Designing a nanobody against wheat tyrosine–tRNA ligase

The target was tyrosine–tRNA ligase from Triticum, possibly a single domain of it: MMRAQVNLKIKQAFCPPKIVDKNPCLEYIQYIVFPWFDKFEVVRKENNGGNKTFLTMDELVADYEAGDLHPADVKPALAKAINEILKPVRDHFNSSSEAKILLNTVKKYRVSN

The starting binder was a nanobody, numbered here sequentially along its chain: QVQLQESGGGLVQPGGSLRLSCAASGDVSSIDFMGWYRQSPGKQRELVATIASDGRAAHVYSVKGRFTISRENAKNAWYLQMNSLKPEDTGVYYCHAYIDGYGESWGQGTQVTVSS

Here is the predicted structure of the unmutated complex.
């Protein structure tokens, strides 16, 4: 999945403020980001709480339910994390002749939406 | 700027139902999330339910299956349908909007009392 497609999917994802249960953005953090990095890094302005690296999901849940971590700060951090996970896969497909041919074939069959 | 006005509160017996309404005026297109909060006696104001501008909704666990937040786009109105009411649901209910990211607007509140 290309960087632009990840960014769009995260932008459109439901991220209800203060509600953790069945929150798709927090589910991506819990089930993808934390297992991959053992952390979740948030960059935000000092007025919004400043930069913070969450080392556990429980720490993140506490801040999110309290309203100290806002969806507007979660989404860019999540998009960055997902794109970092996908970067090695994209680099592999872009650098291999066989992978480049396959990728271009797949792009030809996908309709841009 | 967004102005919010609640209505529909009242006294109801346990097991009863109420529907709260929130009318929004002003720059309504800037609303990212509408929500209902409640403040029970002796407690802090807490989120009950929220709904995104695209209509997707979420409810806190204590009200799931009993309360439903909804939106009527044509009227700039939001609702909280409260069924199977319990005494612990008693409190002042506030309509709330998140506006252009971090901005917030609050209504003045409407009292809901669940008592036998």
């Amino acid at each position: 999945m290309m960087r632009a497609q990840v960014n769009l999917k995260i932008k459109q994802a439901f991220c209800p403020p203060k509600i953790v249960d069945k929150n798709p953005c927090l589910e991506y953090i819990q089930y993808i980001v934390f297992p991959w990095f053992d952390k979740f890094e948030v960059v935000r302005k000092e007025n919004n709480g400043g930069n913070k690296t969450f080392l556990t999901m429980d720490e993140l849940v506490a801040d999110y339910e309290a309203g100290d971590l806002h969806p507007a700060d979660v989404k860019p951090a999540l998009a960055k994390a997902i794109n970092e996970i996908l970067k090695p896969v994209r680099d592999h497909f872009n650098s291999s002749s066989e992978a480049k041919i396959l990728l271009n074939t797949v792009k030809k069959y996908r309709v841009s939406n | 700027q967004v102005q919010l006005q609640e209505s529909g509160g009242g006294l109801v017996q346990p097991g009863g139902s109420l529907r709260l309404s929130c009318a929004a005026s002003g720059d309504v297109s800037s609303i990212d999330f509408m929500g209902w909060y409640r403040q029970s006696p002796g407690k802090q104001r807490e989120l009950v339910a929220t709904i995104a501008s695209d209509g997707r909704a979420a409810h806190v666990y204590s009200v799931k299956g009993r309360f439903t937040i909804s939106r009527e786009n044509a009227k700039n109105a939001w609702y909280l349908q409260m069924n199977s009411l319990k005494p612990e649901d008693t409190g002042v209910y506030y309509c709330h909007a998140y506006i252009d990211g971090y901005g917030e607007s609050w209504g003045q509140g409407t009292q809901v009392t669940v008592s036998s």

All structures and binding outcomes below are computed predictions, with no measurements behind them.

Round 1. R56D, in the binder's CDR2, was strongly disfavored by the calculation. R56 had hydrogen-bonded to the backbone of target Q12 and lain against target F14, and the variant could not be placed reliably on the target. Aspartate is short, negative and unable to donate a hydrogen bond, so it probably replaced neither interaction. The starting design remained the incumbent.

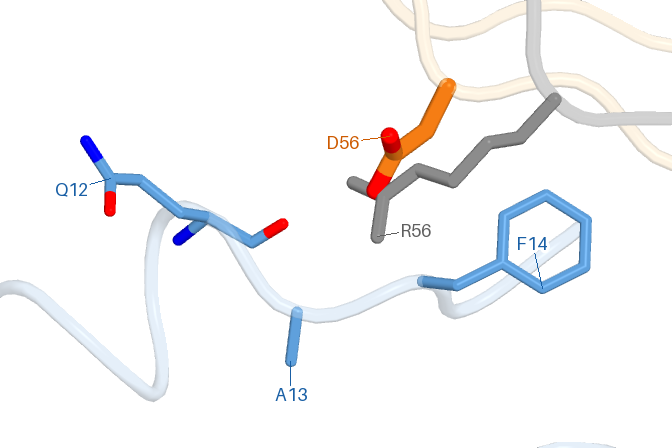
R56D beside target Q12, A13 and F14, with the old side chain gray, the new one orange and target residues blue, as in all close-ups. The close-ups each come from a single predicted structure, whose polar contacts are dashed; the discussion ignores those that don't recur across predictions.

Round 2. The CDR3 change Y102Q was predicted to be very damaging. The tyrosine had rested against target N48, H70, A72 and D73, forming hydrogen bonds with N48 and D73. With glutamine, no dependable complex emerged. An amide can form hydrogen bonds too, which suggested that the broad, rigid ring was the greater loss.

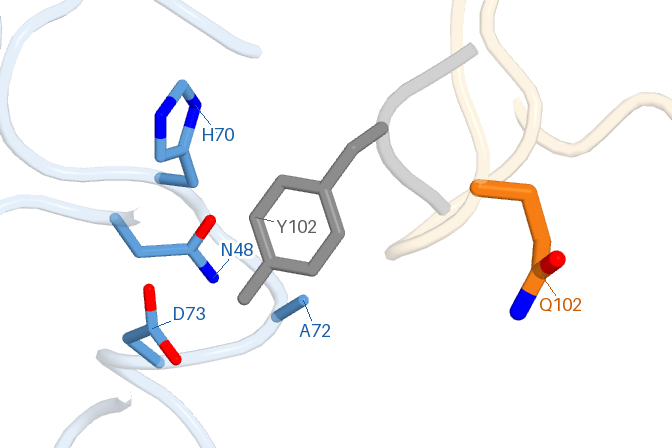
Y102Q with target N48, H70, A72 and D73.

Round 3. With A52P in CDR2, the modelled interface deteriorated sharply. The alanine had touched target F14, whereas the proline variant had no trustworthy binding mode. Proline adds bulk, removes a backbone NH and restricts the chain, any of which might have disturbed the fit against F14.

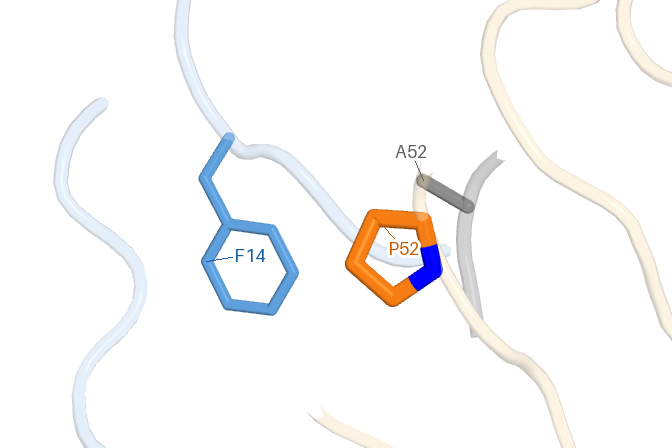
A52P next to target F14.

Round 4. A58V, also in CDR2, was predicted to be highly harmful. The alanine's methyl group had nestled among target F14, P16 and I19, and with valine the position of the nanobody became uncertain. Although these nonpolar neighbors suit valine chemically, they probably left too little room for a branched side chain.

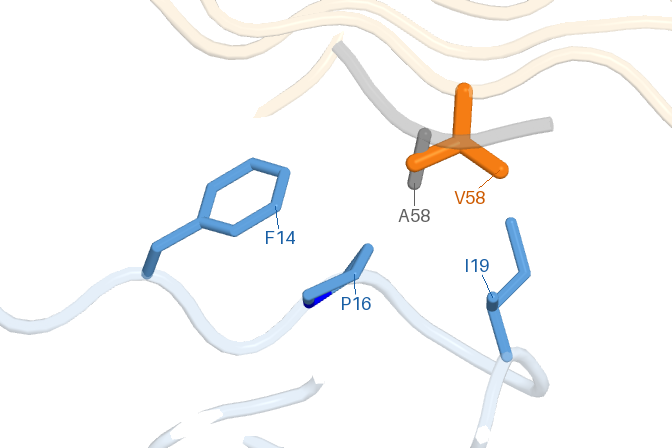
A58V among target F14, P16 and I19.

Round 5. The calculation disfavored R56K, though less severely than R56D. Lysine kept the positive charge, but no reliable complex was found to replace the one in which arginine met target Q12 and F14. Charge alone thus seemed insufficient. Arginine's flat guanidinium group can donate hydrogen bonds while lying against a ring, a combination that lysine imitates poorly.

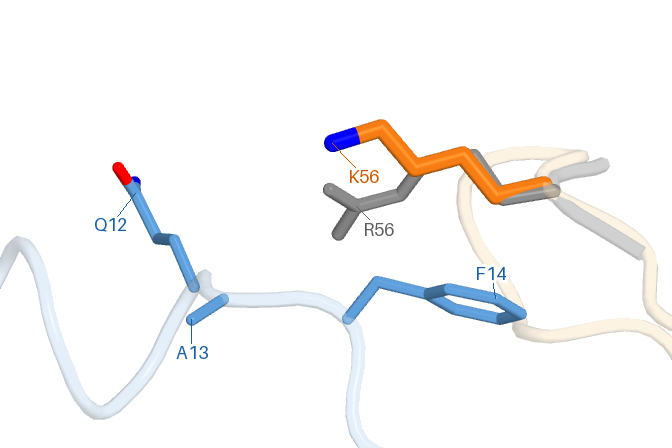
R56K with target Q12, A13 and F14.

Round 6. Y102L was predicted to be harmful. Of the target residues that tyrosine had reached, leucine touched only A72, giving up N48, H70 and D73 along with the hydrogen bonds. A salt bridge between binder framework residue K64 and target D21 also disappeared. A compact aliphatic group apparently could not span the surface covered by the ring.

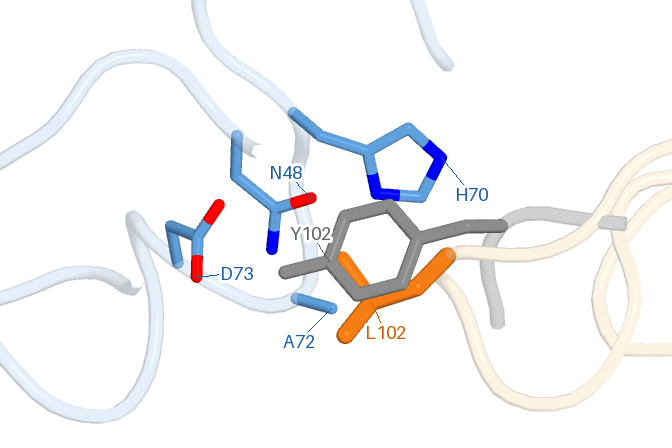
Y102L with target N48, H70, A72 and D73.

Round 7. F33R, in CDR1, was heavily disfavored by the calculation. The phenylalanine had lain along the target loop formed by F14, C15, P16 and P17, and the arginine variant found no convincing placement. This largely nonpolar stretch offers little to compensate for burying a charge. The starting design was still the incumbent.

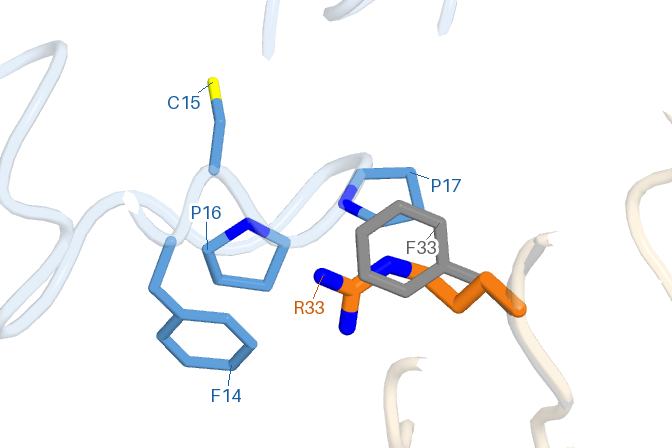
F33R, laid onto the earlier design's pose, with target F14, C15, P16 and P17.

Round 8. With Y98I in CDR3, the modelled interface improved, and this variant became the incumbent. Tyrosine had touched target P17 and H70, while isoleucine touched only P17. Elsewhere, binder K64 lost its salt bridge to target D21, and binder Y102 lost its hydrogen bond to target N48. These losses do not explain the gain, although a smaller nonpolar side chain may have fitted more comfortably against the proline.

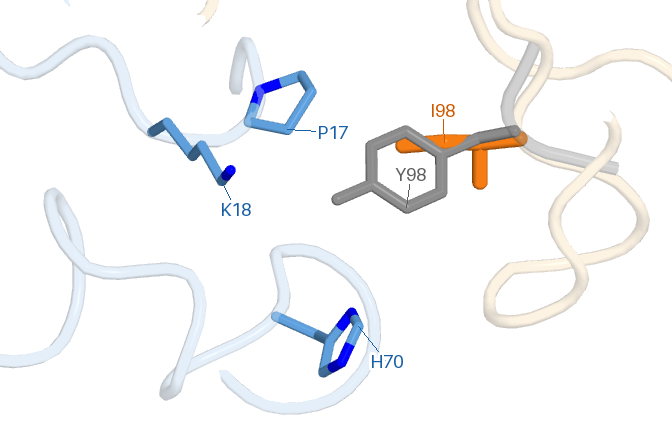
Y98I near target P17, K18 and H70.

Round 9. A52R was predicted to be severely damaging. Where alanine had made a small contact with target F14, the long, charged arginine left the complex without a dependable arrangement. Together with the proline result, this suggested that the position had little space to spare.

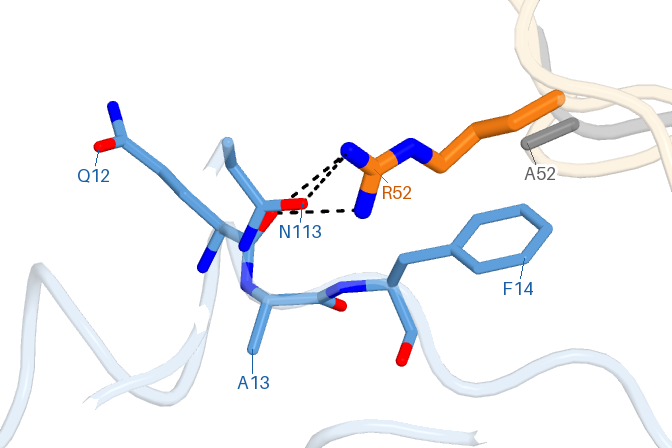
A52R with target Q12, A13, F14 and N113.

Round 10. F33V made the modelled interface deteriorate greatly. In the incumbent, binder F33 covered target C15, P16 and P17, but the valine variant could not be positioned with confidence. Valine is nonpolar, so unwanted charge could not account for this result. It was probably too small to cover the two prolines.

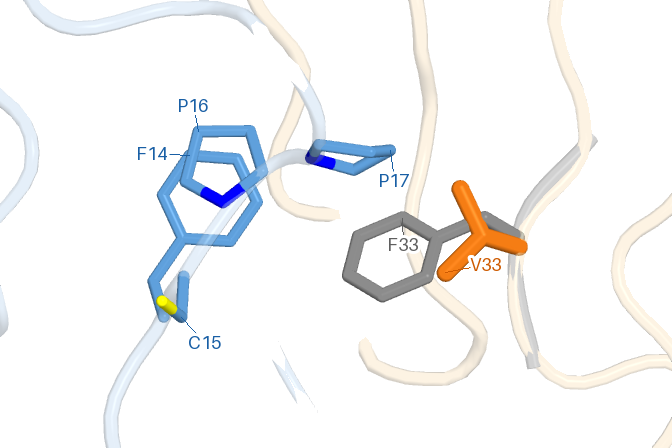
F33V, laid onto the earlier design's pose, with target F14, C15, P16 and P17.

Round 11. The calculation strongly disfavored A52F. An aromatic ring might in principle have extended alanine's contact with target F14, yet no reliable complex was obtained. Cyclic, charged and aromatic replacements had now all fared badly here, and their shared feature, greater bulk than alanine, was the simplest explanation.

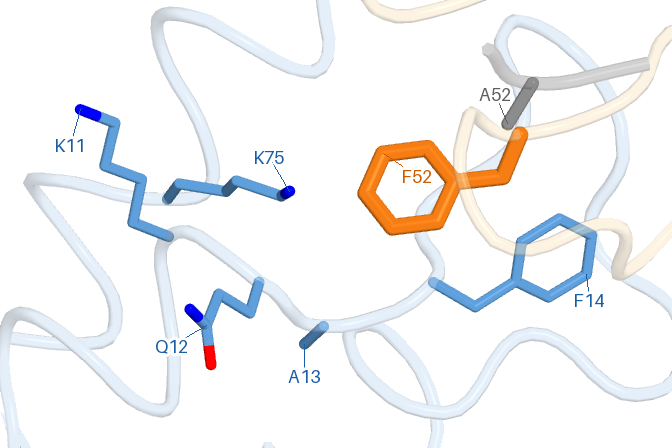
A52F with target K11, Q12, A13, F14 and K75.

Round 12. Y102F was predicted to be harmless but brought no clear gain, so the incumbent kept its tyrosine. Phenylalanine still lay against target N48, H70, A72 and D73, losing the hydrogen bond to D73, while binder T50 picked up a contact with target P17. Set beside the glutamine and leucine results, this implied that the ring mattered more than its hydroxyl group.

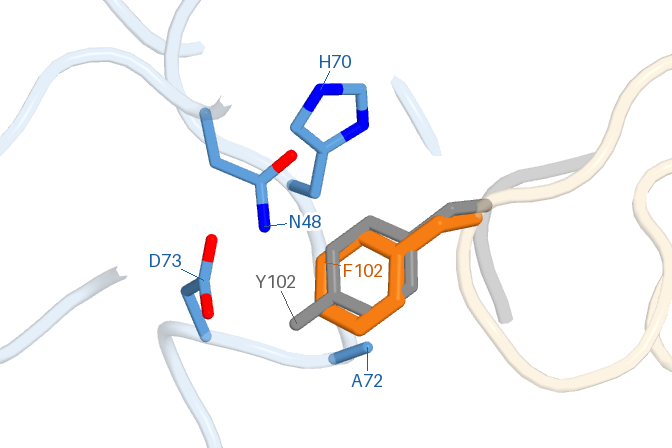
Y102F with target N48, H70, A72 and D73.

Round 13. F33L was predicted to do great harm. Leucine approaches phenylalanine in size and hydrophobicity, but the contacts with target C15, P16 and P17 gave way to an uncertain binding mode. The missing feature was probably the flat aromatic face, since proline rings pack particularly well against such faces.

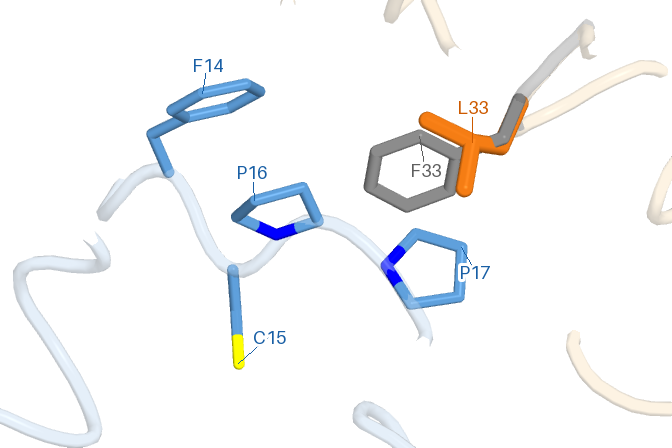
F33L, laid onto the earlier design's pose, with target F14, C15, P16 and P17.

Round 14. With R56S, the modelled interface deteriorated. Serine still touched target F14 but lacked arginine's hydrogen bond to the backbone of target Q12. The salt bridge from binder K64 to target D21 returned without making up the difference. The small side chain appeared to fit, but was probably too short to reach Q12.

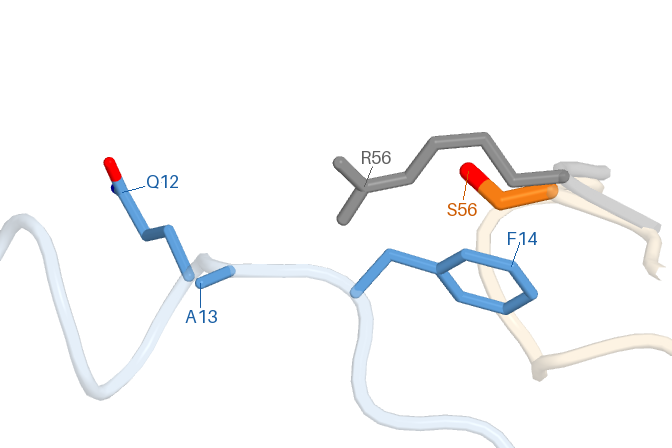
R56S with target Q12, A13 and F14.

Round 15. I98F was strongly disfavored by the calculation. Phenylalanine kept isoleucine's contact with target P17 and regained the one with target H70, and binder K64 again paired with target D21. The added contacts therefore gave no explanation for the outcome. Both aromatic residues tried here had reached H70 and fared worse than isoleucine, which hinted that a ring crowded this position.

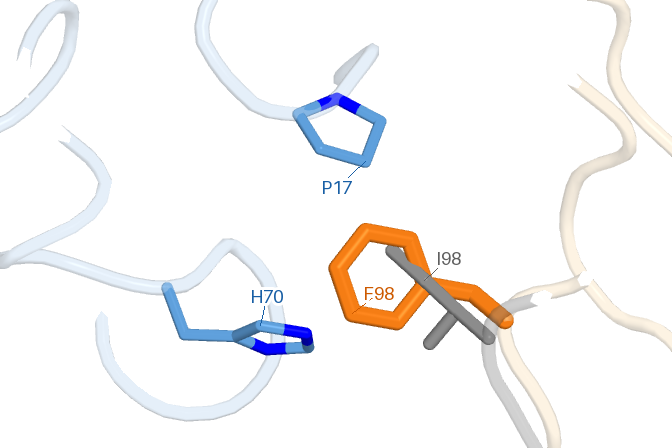
I98F with target P17 and H70.

Round 16. T50E, in CDR2, was predicted to be damaging. Threonine had touched target P16, whereas glutamate extended to P17 and I19 as well, and binder Y102 recovered its hydrogen bond to target N48. The carboxylate, however, lay among nonpolar side chains and gained no charged partner. The cost of removing it from water may have outweighed the extra packing.

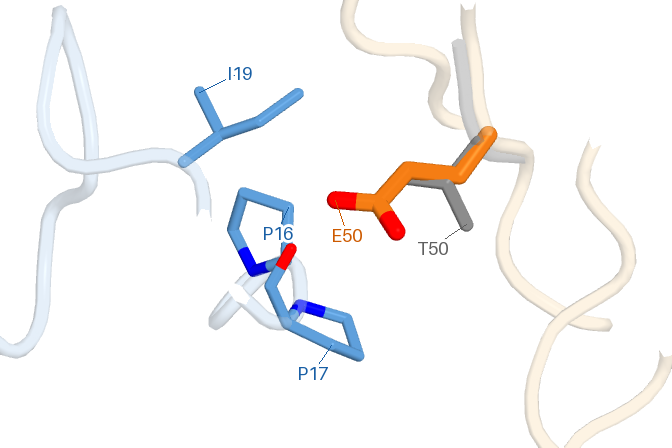
T50E with target P16, P17 and I19.

Round 17. The modelled interface deteriorated drastically with R56I. Isoleucine could offer a nonpolar surface to target F14 but no side-chain hydrogen bond to target Q12, and the variant had no credible placement. Acidic, basic, small polar and hydrophobic substitutes had all fallen short, suggesting that arginine's reach, flat tip and hydrogen bonding were needed together.

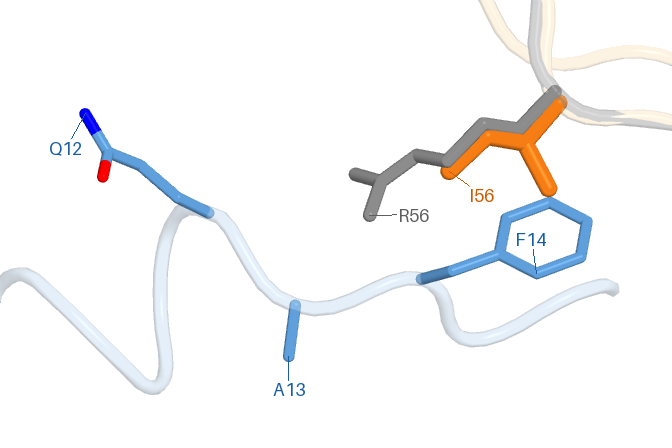
R56I, laid onto the earlier design's pose, with target Q12, A13 and F14.

Round 18. F33W was predicted to be advantageous, and the variant carrying Y98I + F33W became the incumbent. Tryptophan kept the contacts with target C15, P16 and P17 and also reached F14, which binder A52 no longer touched. The larger ring system plausibly covered more of the loop. That reading agreed with the poor results for arginine, valine and leucine, none of which is aromatic.

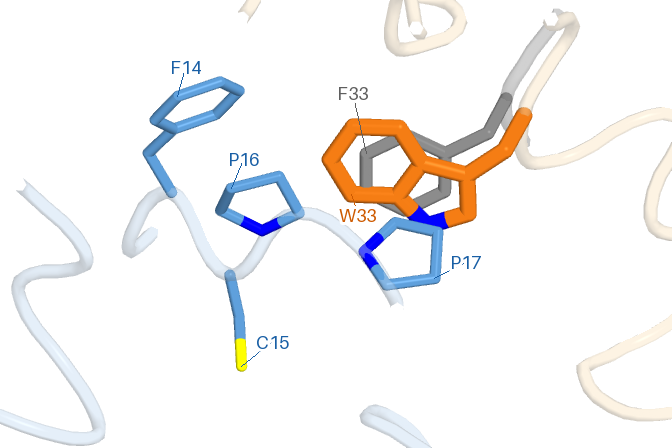
F33W with target F14, C15, P16 and P17.

Round 19. G101N, in CDR3, was predicted to be tolerated, with no real change, and the incumbent kept its glycine. Glycine had only grazed target H70 and A72, while asparagine rested against A72. There was evidently room for a side chain in the model, but the amide made no new hydrogen bond to the target and seemed to add little.

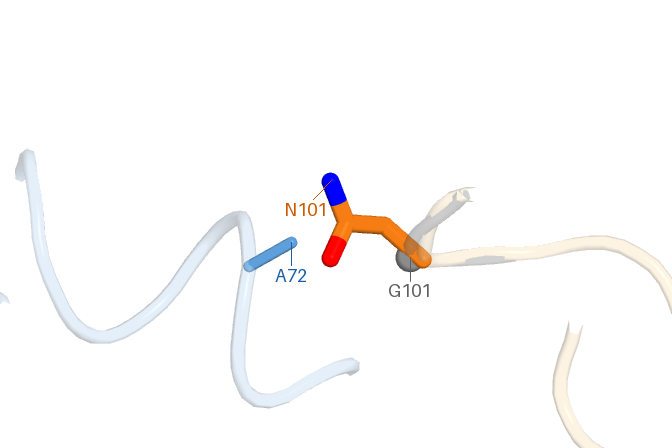
G101N next to target A72.

The best design overall was the incumbent from round 18, with F33W + Y98I. The calculation favored it greatly over the starting nanobody, although confidence in its modelled interface was only moderate.

Its sequence was: QVQLQESGGGLVQPGGSLRLSCAASGDVSSIDWMGWYRQSPGKQRELVATIASDGRAAHVYSVKGRFTISRENAKNAWYLQMNSLKPEDTGVYYCHAIIDGYGESWGQGTQVTVSS

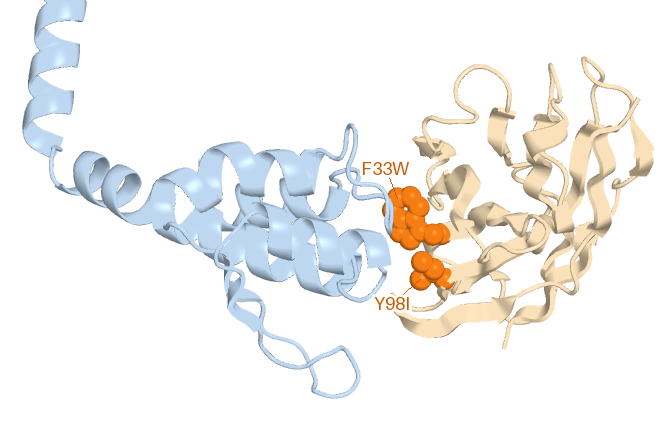
The whole final complex, with the target pale blue, the binder pale orange and the side chains that differ from the start as orange spheres.

The predictions favored a binder that closely fitted the target's nonpolar loop from F14 to I19. Binder position 33 called for a large aromatic face across F14 to P17, with tryptophan preferred to phenylalanine and both far ahead of the aliphatic or charged alternatives. Around it, more compact residues did best: alanine at 52 and 58, threonine rather than glutamate at 50, and isoleucine at 98 against target P17. Binder L47 also touched target I19, but was never varied.

On either side of that loop, the predictions favored arginine at binder position 56, meeting the target's Q12 backbone and F14, and tyrosine or phenylalanine at 102, lying across target N48, H70, A72 and D73. Position 101 accepted glycine or asparagine. The salt bridge from binder K64 to target D21 was present in the final model, but came and went without tracking the outcomes. The changes to avoid, by these calculations, were adding bulk at 52 or 58, placing charge against the proline-rich loop, replacing R56, removing the ring at 33 or 102, and putting one at 98.